Designing a minibinder against a bacterial addiction module antitoxin

The surface we are covering belongs to a bacterial addiction module antitoxin. It takes in a strand near the start of the chain and two helices, with a hydrophobic patch in the middle and charged side chains around the rim. Our binder is a helical protein of 76 residues.

Target sequence: MSHKVELTPKAEKYLKSMPKKFARQIIGKLELLGENPRPRGCKKIKADKERFRIHSGNYRIIYEVRDNVLLVLVIRIDHRQGVYKRHIRSIT

Starting binder: SKKIKKILKKYMDKIEKAKPDEIIKLIKESFEELKKVASKKSEEKVVDFYEDLMVPAEKGKTNAILIFFKLMIKSQ

A model of the two together, with the target as the first chain:
């Protein structure tokens, strides 16, 4: 029985804004989280919220696991160093 | 485009409710509908989207398929 994987609007926007190669790699990792929400390499960062962190290359994926409703909620995706700027026009 | 977004939402809902063996058929149907309404500027995006979907679709990876749909909707 697998978990559904959902993203916050913020995580969706970030995923849409990155190069496609990295977005596809991250989406593949998110699919695996649906099958196993606590894979090797995940780190628990908030015990009381079941919040975890995994990596895809230099990207960090922050997510919560809600086992009672079979949900993995991706809270945020960001770049590990934070100094690597993408020149993305904010057209919304 | 409003038409593209409507089609994407329709098929995302169908795929979410579908049996695993129906998903590839639904993706192909969505591609045919999207091609009918795509402008010259969006034709490449529709083809790229279809190609992105088929990789997880052949592996039965429904979460990935739905994420690709949501990203395509957000890009409209």
């Amino acid at each position: 029985m697998s978990h559904k994987v959902e993203l916050t609007p913020k995580a969706e926007k970030y995923l849409k804004s990155m190069p496609k190669k990295f977005a596809r790699q991250i989406i593949g990792k998110l699919e695996l989280l649906g099958e196993n929400p606590r894979p090797r390499g995940c780190k628990k960062i908030k015990a009381d919220k079941e919040r975890f962190r995994i990596h895809s290359g230099n990207y960090r994926i922050i997510y919560e696991v809600r086992d009672n409703v079979l949900l993995v909620l991706v809270i945020r995706i960001d770049h590990r160093q934070g100094v690597y700027k993408r020149h993305i026009r904010s057209i919304t | 485009s409003k038409k593209i977004k409507k089609i994407l939402k329709k098929y995302m809902d169908k795929i979410e409710k579908a049996k695993p063996d129906e998903i590839i058929k639904l993706i192909k149907e969505s591609f045919e509908e999207l091609k009918k309404v795509a402008s010259k500027k969006s034709e490449e995006k529709v083809v790229d989207f279809y190609e992105d979907l088929m990789v997880p679709a052949e592996k039965g990876k429904t979460n990935a398929i739905l994420i690709f749909f949501k990203l395509m909707i957000k890009s409209q």

Every structure and binding outcome here is a computational estimate, and none has been measured.

At the start, the binder's fourth helix lays I67, F68 and L71 across the target, reaching the patch formed by L7, L15, I27 and L30. Binder N63 hydrogen-bonds to the target's backbone near the start of the chain. Around the rim, binder E16, D48, D52, K61 and K74 form salt bridges. All substitutions are made in the binder, and we compare each design with the best one so far, which we call the template.

1. When you put K70F and K74V into the binder, predicted affinity falls sharply. In the template, both lysines sit on the fourth helix: K70 grazes target E6 and E12, while K74 lies against target E12, K13 and K16 and forms a salt bridge with E12. The new design has no reliable placement on the target. Removing both positive charges near E12 may be costly, but we cannot separate the two effects.

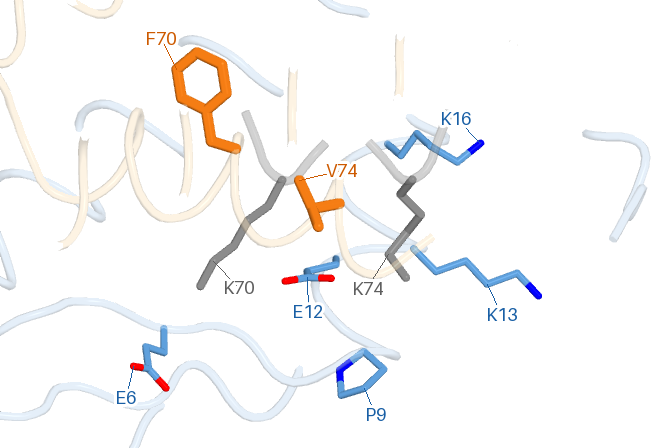
K70F and K74V are overlaid on the template's pose near target E6, E12, K13 and K16, with old side chains gray, new ones orange and target residues blue. In every panel, a dashed line is a polar contact in that particular model; the text counts only contacts that most of the models share.

2. D48Y with A64L: a probable large impairment. Binder D48, on the third helix, pairs with target K20, and binder A64 sits where its backbone can hydrogen-bond to target E31. Tyrosine gives up the charge, and leucine adds bulk at a close approach. Either could explain why the model no longer settles on a binding pose.

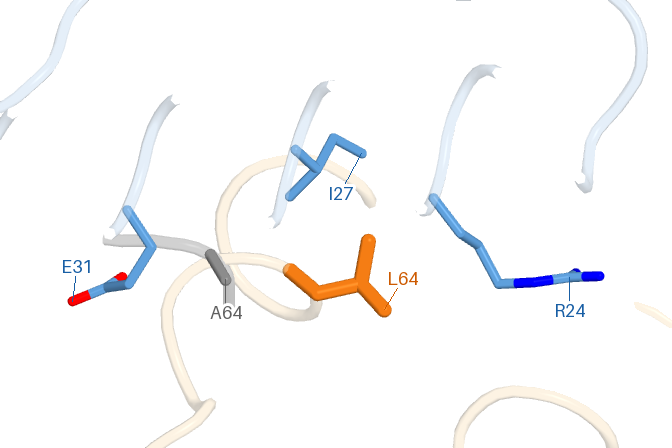
A64L is overlaid on the template's pose beside target R24, I27 and E31.

3. Applied together, N63T and K74N are predicted to be detrimental to binding. Binder N63, early in the fourth helix, hydrogen-bonds to the backbone of target H3 and V5 and rests against K4 and V5. Threonine is polar too, but it lacks the amide that can both donate and accept at that reach. K74N also removes the charge that pairs with target E12. The new pose is uncertain, so both explanations are tentative.

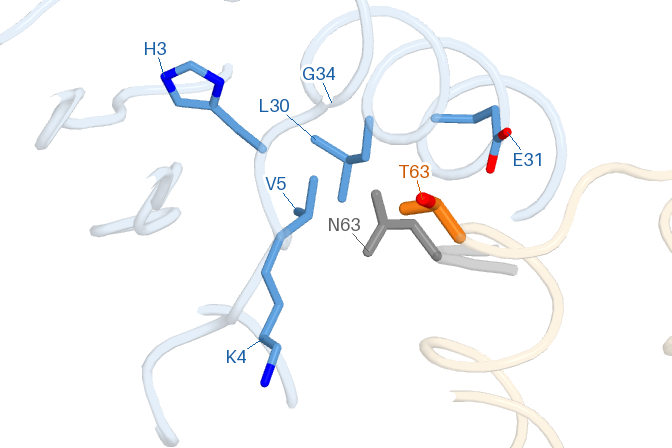
N63T is shown with target H3, K4, V5 and E31.

4. The calculation places K61M with N63L far below the template. Binder K61, in the loop before the fourth helix, lies against target E31 and forms a salt bridge with E35. Methionine keeps its length without its charge, and leucine resembles asparagine in size but cannot make side-chain hydrogen bonds. No trustworthy pose emerges, which suggests that shape alone is insufficient at one or both sites.

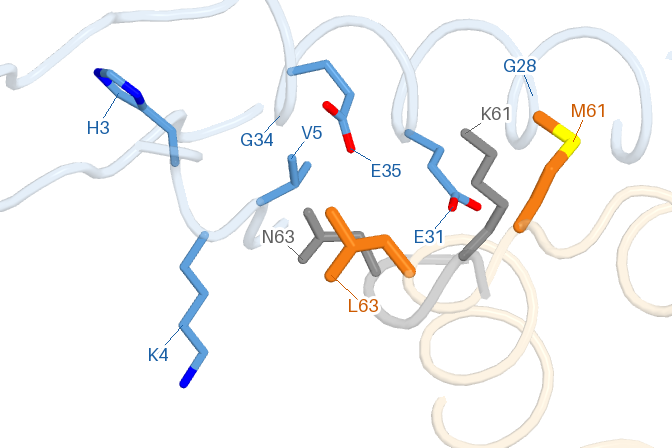
K61M and N63L are shown with target H3, K4, V5, E31 and E35.

5. Per the model, binding after I67R moves steeply downward. Binder I67 nestles among target L7, I27 and L30, in the hydrophobic patch, and with arginine there the binder finds no dependable pose. This substitution comes alone, so we can assign the loss to it. The likely reason is that a long, charged side chain must shed its water to enter a site lined with hydrocarbon.

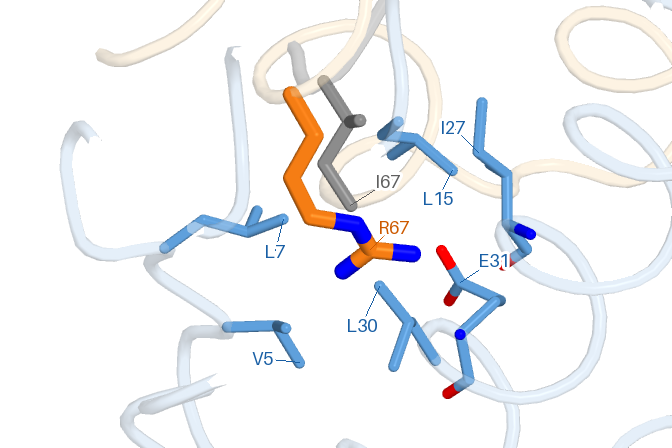
I67R is overlaid on the template's pose among target L7, L15, I27 and L30.

6. When you put I15V and E51N into the binder, predicted affinity rises. Position 15 is on the binder's first helix and position 51 on its third, and neither touches the target consistently, before or after. One substitution trims a methyl group and the other removes a negative charge, but the contacts do not explain the gain. We carry both forward into a new template.

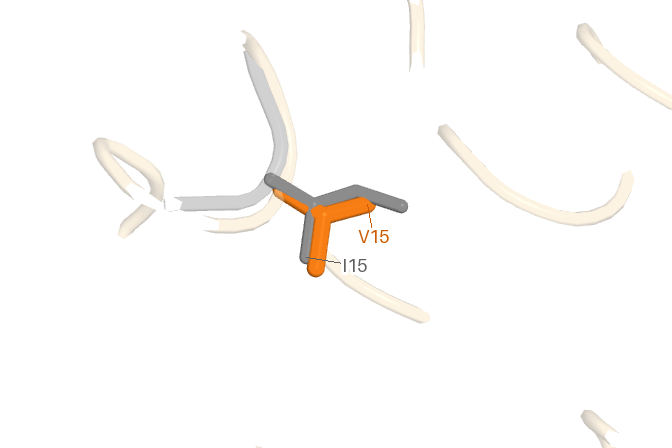
I15V is shown with no target residue close enough to draw.

7. D48E: a probable improvement. In the current template, binder D48 only brushes target K20. Glutamate keeps the negative charge and adds one methylene, and it forms a salt bridge with target R24. The extra reach seems to suit this basic stretch of the target's helix. D48E joins the template.

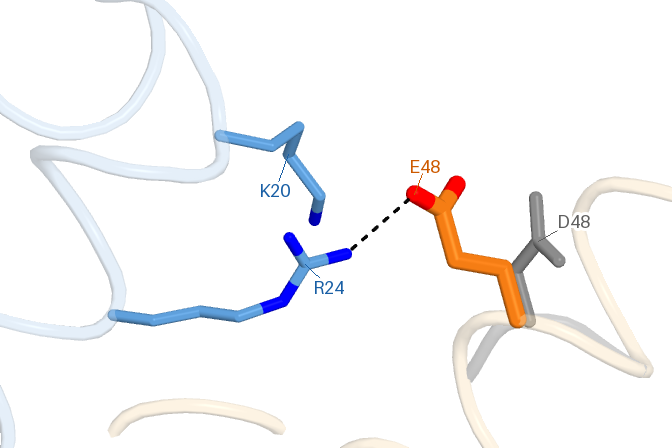
D48E is shown with target K20 and R24.

8. Applied together, L66Y and K74L are predicted to benefit binding. Binder position 66, on the fourth helix, has no lasting target contact as either residue. At binder position 74, leucine gives up the salt bridge with target E12 but still packs against E12 and K16. Elsewhere, binder D52 loses its bridge to target K20. Leucine may suit the hydrocarbon stems of E12 and K16 while removing a positive charge next to K16, though neither substitution is tested alone. Both enter the template.

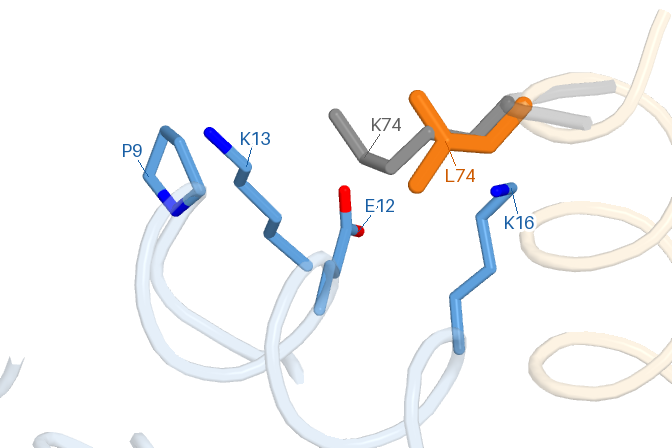
K74L is shown with target P9, E12, K13 and K16.

9. The calculation puts F31Y with K61N far below the template. Binder F31, on the second helix, makes no regular contact with the target, so an added hydroxyl might act through the binder's own packing. K61N removes the charge that pairs with target E35. With no credible pose for this design, we cannot tell from it how the loss divides between them.

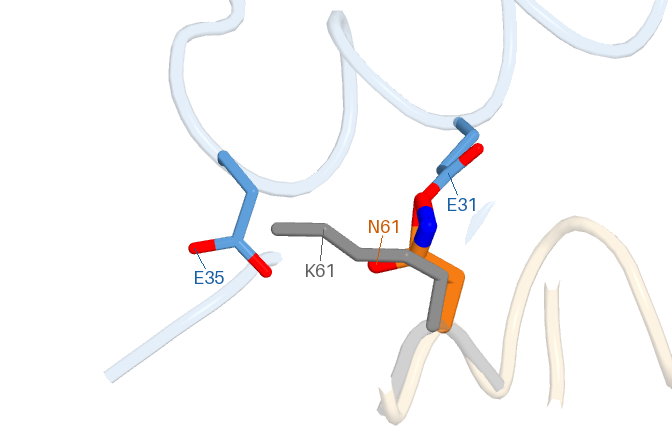
K61N is shown with target E31 and E35.

10. Per the model, binding after E16R and K61N moves neither up nor down to any real extent. Binder N61 still touches target E31 but has no bridge to E35. On the binder's first helix, R16 trades the old salt bridge with target K4 for one with E6 and adds hydrogen bonds involving the backbone at target K4 and V5, although its charge now sits near that of K4.

Other contacts shift too: binder Y66 packs against and hydrogen-bonds to target E6, binder D52 regains target K20, and binder E48 loses target R24. Gains and losses appear to cancel, and we keep the template.

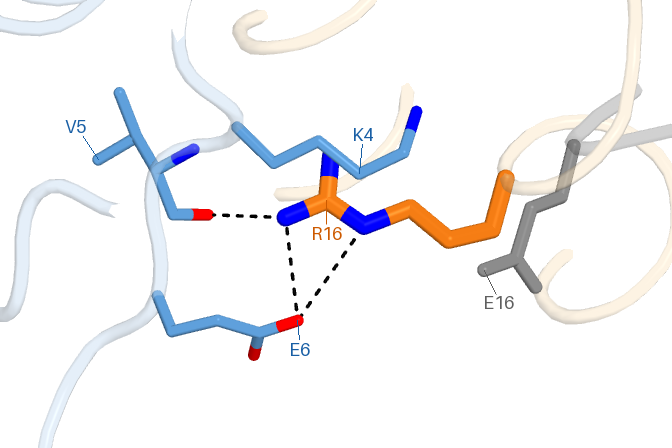
E16R is shown with target K4, V5 and E6.

11. When you put N63M into the binder, predicted affinity drops a long way. Here position 63 changes by itself. In the template, the asparagine hydrogen-bonds to the backbone of target H3 and V5 and fits against K4, V5 and E31. Methionine could offer packing, but it has no amide, and the predicted pose becomes unreliable. We can infer that those hydrogen bonds help fix the binder in place.

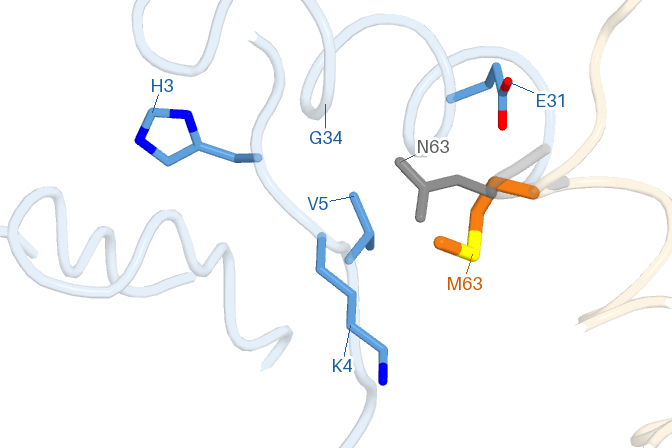
N63M is shown with target H3, K4, V5, E31 and G34.

12. D52G with L71Y: a probable severe impairment. Binder D52 leans on target R24 and forms a salt bridge with it, while binder L71 packs against target L15 and K16. Glycine removes that side chain and tends to loosen a helix, and tyrosine may be too large or too polar for the leucine's space. The model gives no firm arrangement, so either or both could be responsible.

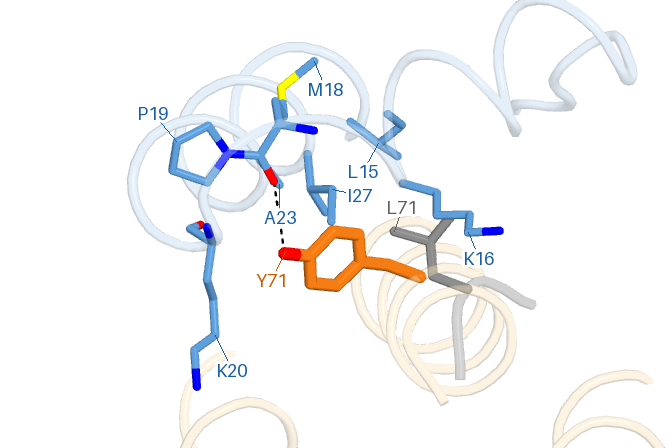
L71Y is shown with target L15, K16, K20 and I27.

13. Applied alone, K61N is predicted to weaken binding. Asparagine keeps the contact with target E31 but loses the salt bridge with E35, so the lysine's charge and reach probably matter. This also helps us read two earlier designs on the same template. E16R appears to make up for this loss in design 10, whereas F31Y appears to deepen it in design 9.

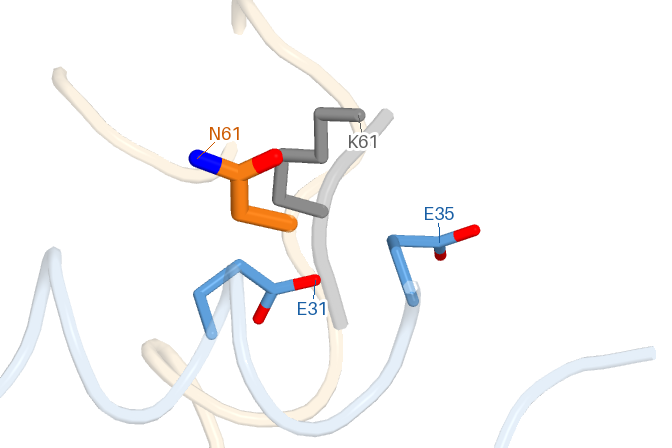
K61N is shown beside target E31 and E35.

14. The calculation places F68Y about level with the template. Binder F68 packs against target R24 and I27, and tyrosine keeps the contact with I27 while losing the one with R24. The ring on I27 may be what counts most, with the hydroxyl bringing no evident advantage. The template keeps its phenylalanine.

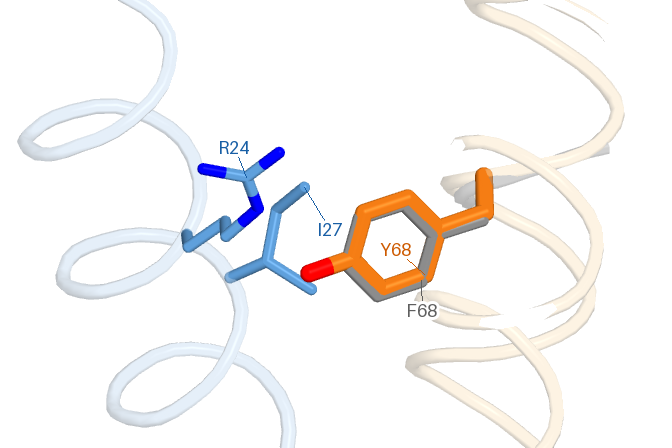
F68Y is shown with target R24 and I27.

15. Per the model, binding after N63Y and I67L moves far downward. Tyrosine puts a large ring where binder N63 meets the backbone of target H3 and V5. Leucine keeps binder position 67 hydrophobic but changes the branching presented to target L7, I27 and L30. No convincing pose remains. Given N63M, losing the asparagine could be enough, so we learn little about leucine at 67.

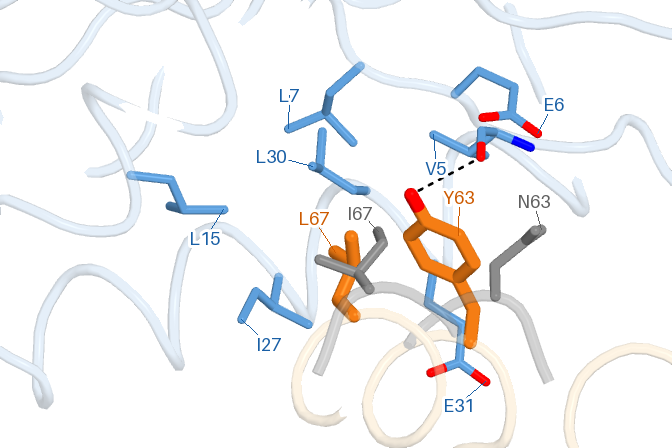
N63Y and I67L are shown with target V5, L7, I27, L30 and E31.

16. When you put E48W and N63S into the binder, predicted affinity falls heavily. In this template, binder E48 forms salt bridges with both target K20 and R24, which tryptophan cannot do. Serine at binder position 63 can hydrogen-bond, but is probably too short to reproduce the asparagine's links to the target backbone. The binder's placement is unresolved, and we cannot apportion the loss.

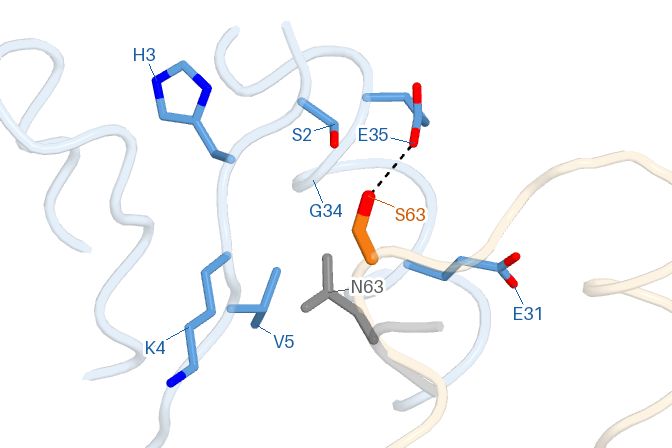
N63S is shown with target H3, K4, V5 and E31.

17. N63K with L74I: a probable major impairment. Lysine replaces the compact amide at binder position 63 with a long donor whose charge would lie near target K4. Isoleucine brings a branch closer to the helix backbone where binder L74 packs against target E12 and K16. Again there is no secure pose. The pattern at position 63 makes N63K the likelier cause, though L74I may contribute.

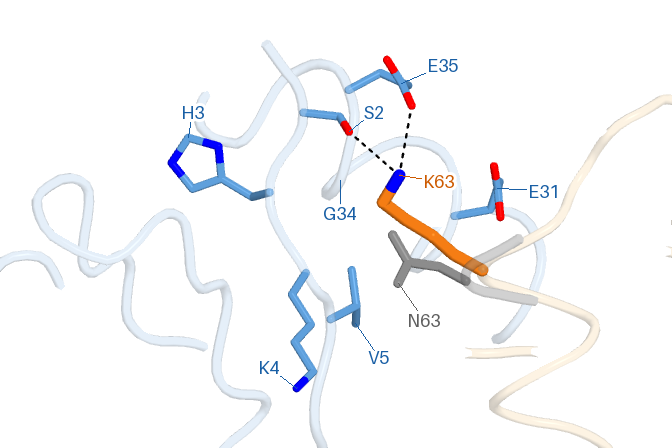
N63K is shown among target H3, K4, V5, E31 and E35.

The best design overall is design 8, which carries I15V, D48E, E51N, L66Y and K74L. It is predicted to bind far better than the starting binder, and its interface is modelled with confidence.

Final binder: SKKIKKILKKYMDKVEKAKPDEIIKLIKESFEELKKVASKKSEEKVVEFYNDLMVPAEKGKTNAIYIFFKLMILSQ

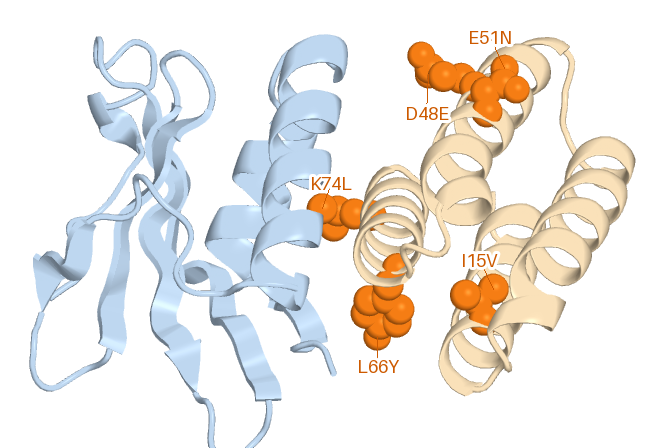
The whole final complex is shown with the target pale blue, the binder pale orange and the side chains that differ from the start as orange spheres.

So what does this target want? At the center, the predictions favor hydrophobic side chains on the binder's fourth helix: I67 against target L7, I27 and L30, an aromatic ring at 68 against target I27, and L71 against target L15 and K16. Beside them, they favor asparagine at binder position 63, hydrogen-bonded to the backbone of target H3 and V5. Every design that replaces it is predicted to bind worse, although only N63M tests this alone.

At the rim, the predictions favor matched charges with enough reach: binder E48 facing target K20 and R24, binder D52 facing R24, and binder K61 facing target E35. Binder K70 pairs with target E12 in the final model, with leucine at 74 packed against E12 and K16, a choice supported only together with L66Y. Binder position 16 looks more adaptable, since glutamate can pair with target K4 and arginine with E6.

Above all, the predictions argue against putting a charge into the hydrophobic patch, giving up the amide at 63, or removing the lysine at 61 without compensation. Extra bulk at binder positions 48, 64 and 71 also calls for caution, though that evidence comes only from paired substitutions.